Student: What is the target, and where is its site?

Tutor: It is a YbaB/EbfC family DNA-binding protein from Pseudonocardiaceae. The site is mostly helical and rich in acidic residues, with a short strand and some loop residues.

Student: Here is the target: MAHYRDQRASALDYQRRLGEVAATATSPRRVVSVTVGGQGQVTDVSFPTGAYKRMAPAELASAILSTIAEARDKALDEAADLLAPMLPPGLDARQVMRGQADIGAVLPPEPPVVGLTEEEL

And the starting binder, a nanobody: QVQLVESGGGLVQAGGSLRLSCAASRRDSNILKMAWFRQAPGKEREFVAKIYLSDDDTTYGDSVKGRFTISRDKGKNTVYLQMDSLKPEDTAVYYCAAKEILLIGLGVGFYIYWGQGTQVTVSS

Predicted starting complex, target first:
Amino acid sequence: MAHYRDQRASALDYQRRLGEVAATATSPRRVVSVTVGGQGQVTDVSFPTGAYKRMAPAELASAILSTIAEARDKALDEAADLLAPMLPPGLDARQVMRGQADIGAVLPPEPPVVGLTEEEL
Amino acid sequence: QVQLVESGGGLVQAGGSLRLSCAASRRDSNILKMAWFRQAPGKEREFVAKIYLSDDDTTYGDSVKGRFTISRDKGKNTVYLQMDSLKPEDTAVYYCAAKEILLIGLGVGFYIYWGQGTQVTVSS
Repeated sequence: MAHYRDQRASALDYQRRLGEVAATATSPRRVVSVTVGGQGQVTDVSFPTGAYKRMAPAELASAILSTIAEARDKALDEAADLLAPMLPPGLDARQVMRGQADIGAVLPPEPPVVGLTEEEL
Repeated sequence: QVQLVESGGGLVQAGGSLRLSCAASRRDSNILKMAWFRQAPGKEREFVAKIYLSDDDTTYGDSVKGRFTISRDKGKNTVYLQMDSLKPEDTAVYYCAAKEILLIGLGVGFYIYWGQGTQVTVSS
């Protein structure tokens, strides 16, 4: 019983820390900044420098999408680092967070053949 | 398609320093992050360091914190790993990796590229 309660307390602490994850990415030249939570949700988008005013809409949209992707990658890495100590050996925390534990590692053991699509991290 | 070329490996005495380089063949801005991994004989591949190219945000593996520094050249997709206070347990093949972002319509795709590795040997 003591070991079960210790494990449960650790799991509850992990869930609390996961809820506190917030990762921020900022685009080149600080055009846009995006914050993402531990479950991949975008929680903030800001434009720190006003540079967006001189950009074509398609150019700005590309910058925003790339910055969201970066922020989500950082948040996933942070969440995975919190989860990893609780996983059995051989399970990749990043794949568990994405629901893809049986598809392989974020960075496979040998270099992949480059293609049009890659495995998610 | 991106090709990664590592250089700078070699033999060094314990306590010494070495600087690794990794150059990406294309210079466009689609590379999200670049990283170093290492693999010693009989061991699993280990994360060493990574850097996000848009804002230079860095992360280090616990075994190398305070001794290794990842950096990059502005305007180039070239990263460096400065390795100081080297120990025999740092002996490994060091691999460069890059994650490229691809915007596909309204979706996001990724490609992961690996270099062929460079040997680092730290003697006692």

Tutor: Numbering runs sequentially along each chain, not by an antibody scheme. All structures and binding effects here are predictions; none are measured.

Student: Does binding rise after V to Y at position 108, in CDR3?

Tutor: No, it is predicted to stay about flat. Valine only grazes target A69, while tyrosine rests against it and hydrogen-bonds to target R72. The binder repositions, adding contacts through its N30 and F110, yet without clear benefit. The start remains the incumbent, our best design so far.

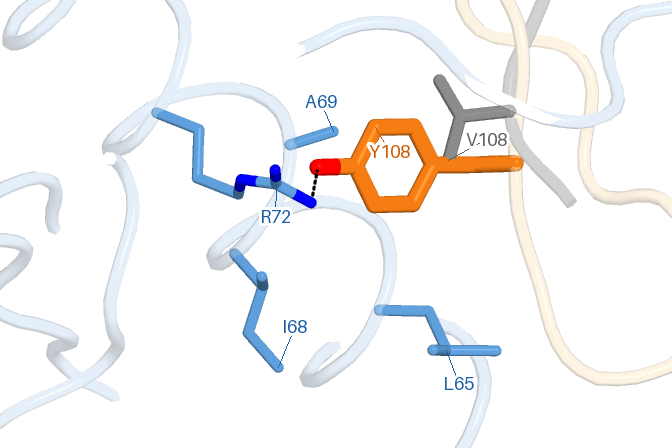
V to Y at position 108 with target L65, I68, A69 and R72 (old side chain gray, new orange, target blue). The close-ups each come from a single predicted structure, whose polar contacts are dashed; the description keeps to bonds found in a majority of the models.

Student: Should I worry about combining L to Y at position 32, K to Q at 50 and D to A at 55?

Tutor: Yes, binding is predicted to worsen. In the incumbent, CDR1's L32 lies against target E70 and D73, while CDR2's K50 and D55 form salt bridges with target D77 and K74, respectively. The mutant cannot be placed reliably. Losing those bridges may hurt, but no edit is isolated here.

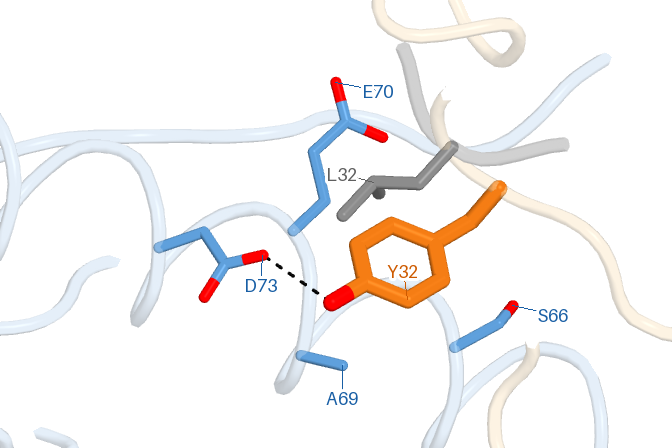
L to Y at position 32, with target S66, A69, E70 and D73.

Student: How would S to R at position 54, V to Y at 108 and F to Y at 110 change the interaction?

Tutor: They are predicted to strengthen it. In CDR2, R54 keeps serine's contact with target P28, replaces its hydrogen bond to target E70 with a salt bridge, and hydrogen-bonds to target S66. Binder Y108 meets target I68, A69 and R72. Binder Y110 hydrogen-bonds to target A69's backbone, whereas phenylalanine merely brushes target E118. All three edits enter the incumbent and share the credit.

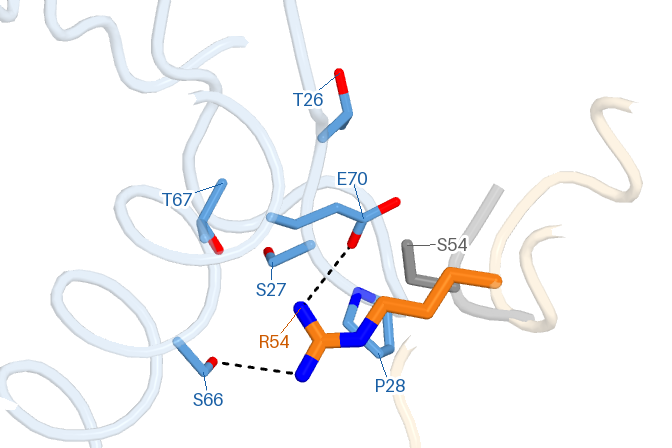
S to R at position 54, with target P28, S66, T67 and E70.

Student: Does binding rise after Y to E at position 108, Y to F at 110 and Y to L at 111?

Tutor: No, predicted binding stays level, so the incumbent stands. Binder positions 108 and 110 lose their packing and hydrogen bonds, and 111 has no lasting contact either way. The pose moves, and binder R54 gains hydrogen bonds to target T67 and the S66 backbone, perhaps compensating.

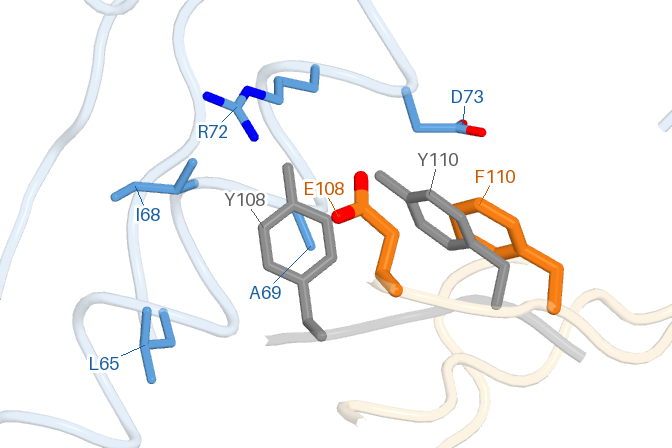
Y to F at position 110 and Y to E at 108, with target I68, A69 and R72.

Student: I'm worried L to Y at position 32 alone might wreck binding. Should I be?

Tutor: No, it seems to leave predicted binding alone. Tyrosine retains the packing against target E70 and D73 and hydrogen-bonds to the latter. But as the binder shifts, its Y52 and R54 lose hydrogen bonds to target D73 and S66, a plausible trade-off. The incumbent keeps leucine.

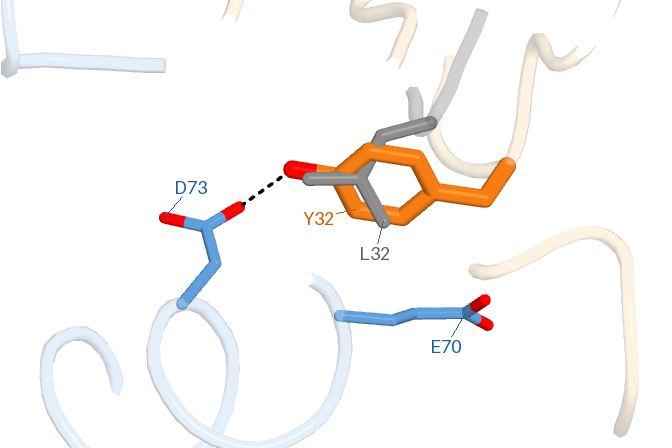
L to Y at position 32, with target E70 and D73.

Student: How would L to F at position 103 change the interaction?

Tutor: It is expected to weaken it. This CDR3 leucine sits against target S62 and L65. The mutant has no dependable pose; a rigid ring may fit there less easily.

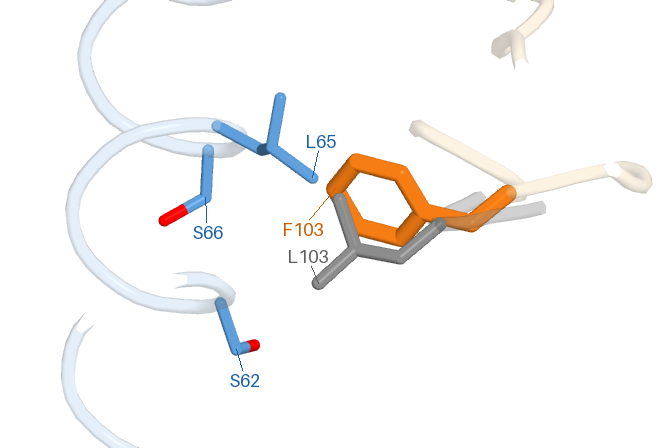
L to F at position 103, with target S62, L65 and S66.

Student: Does binding rise after I to T at position 101?

Tutor: No, it is predicted to fall. CDR3's I101 covers target S66 and A69. Smaller, polar threonine probably offers less hydrophobic packing, though its placement is uncertain.

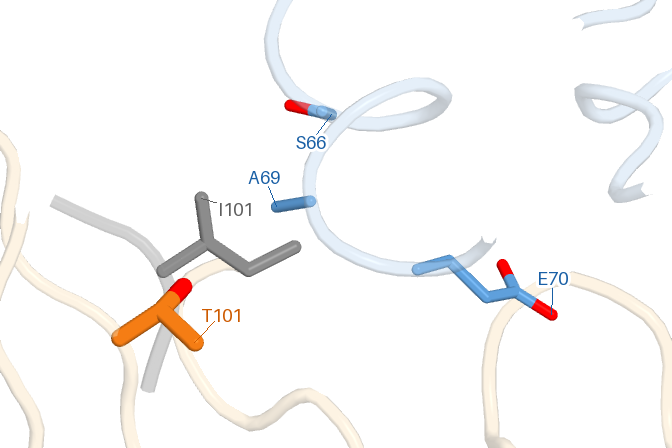
I to T at position 101, with target S66, A69 and E70.

Student: Is K to Y at position 33 cause for worry?

Tutor: Yes, binding is predicted to worsen greatly. CDR1's K33 forms salt bridges with target D73 and D77 and also contacts target L121. The mutant's pose is unresolved, but neutral tyrosine cannot make those bridges, a likely cause.

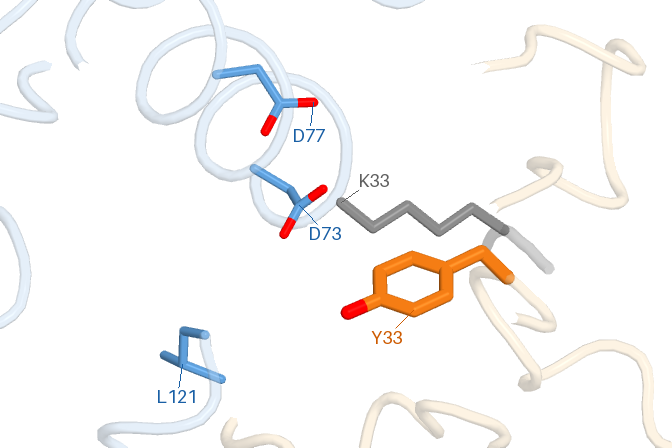
K to Y at position 33, with target D73, D77 and L121.

Student: How would L to A at position 32 change the interaction?

Tutor: It would weaken it sharply, by prediction, leaving no trustworthy pose. Alanine is probably too short to cover target E70 and D73. Since tyrosine is tolerated, bulk seems to matter here.

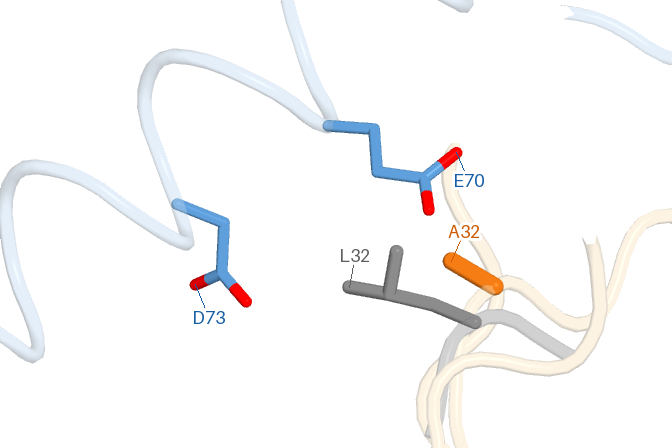
L to A at position 32, with target E70 and D73.

Student: Does binding rise after Y to D at position 52?

Tutor: No, predicted binding falls steeply. CDR2's Y52 lies across target E70, D73 and K74, hydrogen-bonding to target D73 and D77. The mutant's arrangement is uncertain, but aspartate removes the ring and would plausibly repel those acids.

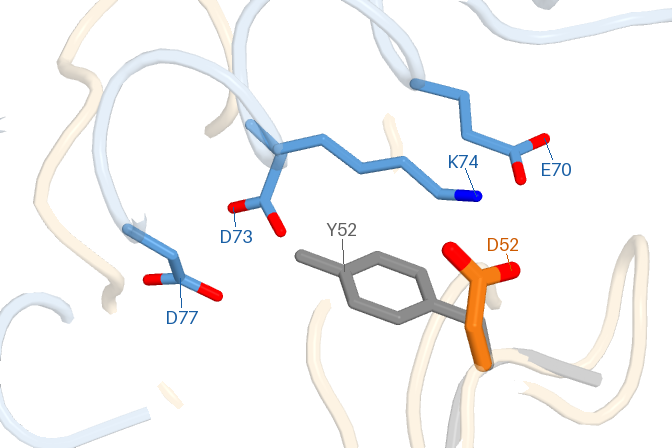
Y to D at position 52, laid onto the incumbent's pose, with target E70, D73, K74 and D77.

Student: Should I worry about Y to L at position 108?

Tutor: Yes, binding is predicted to worsen. Tyrosine touches target I68 and A69 and hydrogen-bonds to target R72. Leucine cannot form that bond, but without a reliable pose the cause stays open.

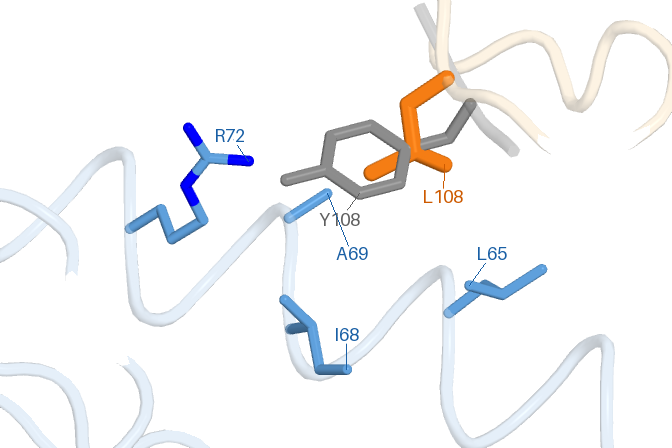
Y to L at position 108, with target I68, A69 and R72.

Student: How would Y to H at position 108 change the interaction?

Tutor: It is predicted to strengthen it, so H108 joins the incumbent. Histidine keeps only the contact with target A69, making the bond to target R72 look dispensable. The binder resettles, loosening other CDR3 contacts while its R54 gains hydrogen bonds to target T67 and the S66 backbone. The mutant carrying E108 gains those too without improving, so contacts don't fully explain this.

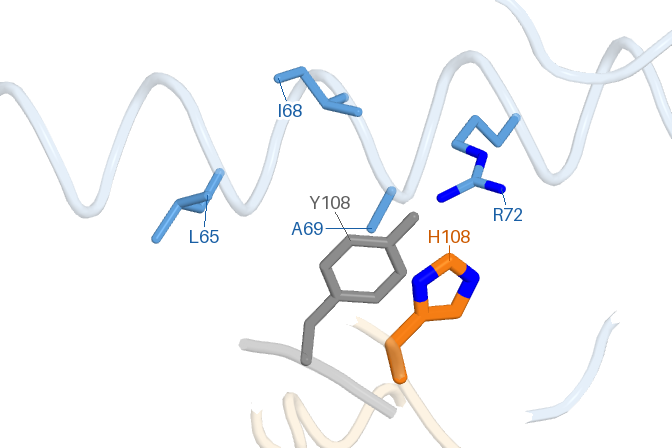
Y to H at position 108, with target I68, A69 and R72.

Student: Does binding rise after R to S at position 54?

Tutor: No, it is predicted to fall a long way, with no convincing pose. Serine lacks the charge to pair with target E70 and probably the reach to span target P28, S66 and T67. This lone reversion supports arginine's importance in the incumbent.

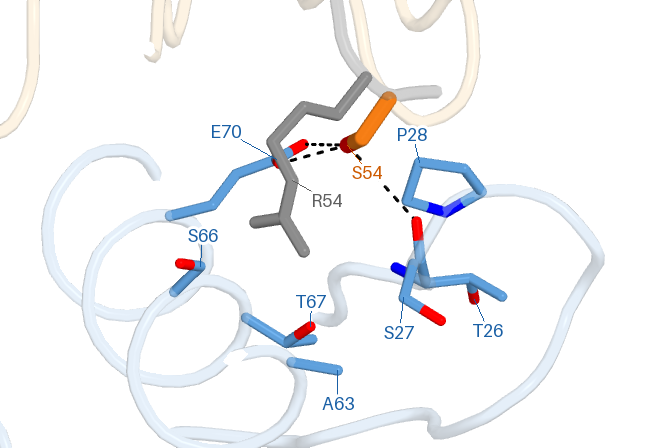
R to S at position 54, with target P28, S66, T67 and E70.

Student: I'm worried I to R at position 104 might wreck binding. Should I be?

Tutor: No, it should enhance predicted binding, and R104 enters the incumbent. Neither side chain at this CDR3 position holds a stable target contact. The pose changes and binder H108 leaves target A69, so contacts don't explain the gain. Extra positive charge might suit the acidic site.

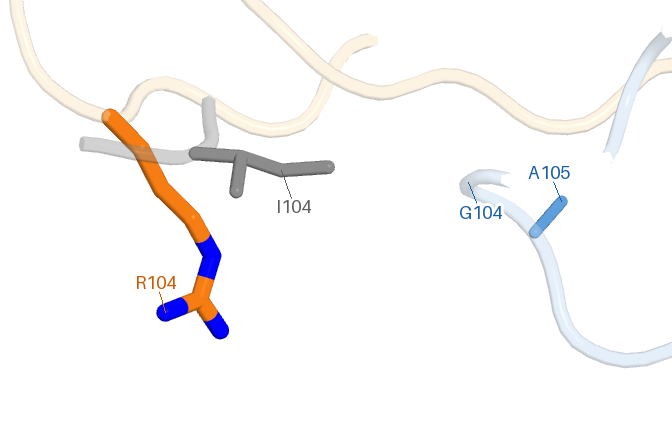
I to R at binder position 104, with target G104 and A105.

Student: How would K to W at position 33, R to F at 54 and L to V at 106 change the interaction?

Tutor: They are predicted to weaken it severely, leaving the pose undetermined. The aromatic replacements cannot keep binder K33's salt bridges to target D73 and D77, or binder R54's to target E70. Binder L106 has no persistent contact. Charge loss is the likely cause, though these edits aren't separated.

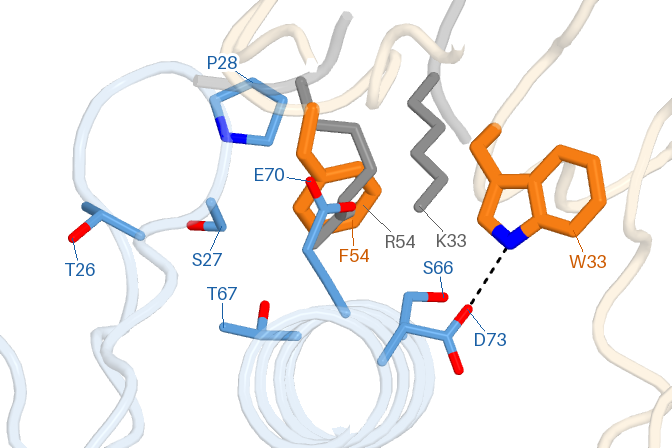
R to F at position 54 and K to W at 33, with target P28, S66, E70 and D73.

Student: Which design is best overall?

Tutor: The incumbent, with S to R at position 54, I to R at 104, V to H at 108 and F to Y at 110. Its predicted binding is far better than the start's, with moderate confidence in the interface. Its sequence is: QVQLVESGGGLVQAGGSLRLSCAASRRDSNILKMAWFRQAPGKEREFVAKIYLRDDDTTYGDSVKGRFTISRDKGKNTVYLQMDSLKPEDTAVYYCAAKEILLRGLGHGYYIYWGQGTQVTVSS

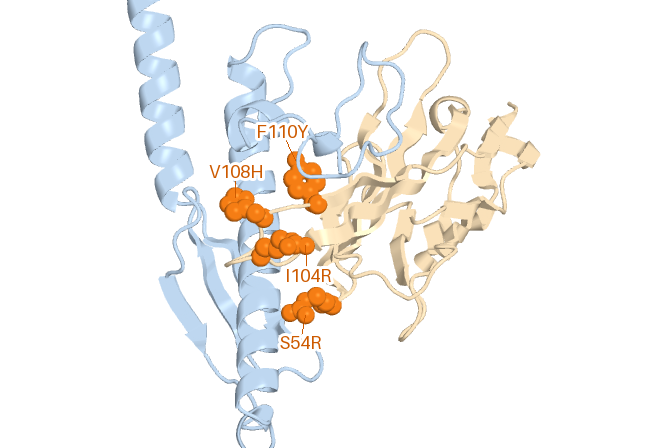
The final complex, with target pale blue, binder pale orange and side chains differing from the start as orange spheres.

Student: So what does this target want from a binder?

Tutor: The predictions favor positive charge and substantial side chains facing its acidic helix. Binder K33 pairs with target D73 and D77, and binder R54 with target E70. Alongside them, the binder benefits from Y52's hydrogen-bonding ring and leucine or tyrosine at 32. Its K50, D55, D57 and K99 add salt bridges, none tested alone.

In CDR3, they favor isoleucine over threonine at 101 and leucine over phenylalanine at 103, plus R104 and H108 for less clear reasons. They argue against leucine at binder position 108 and, most strongly, against removing the charge at 33 or 54, shrinking 32 to alanine, or putting aspartate at 52.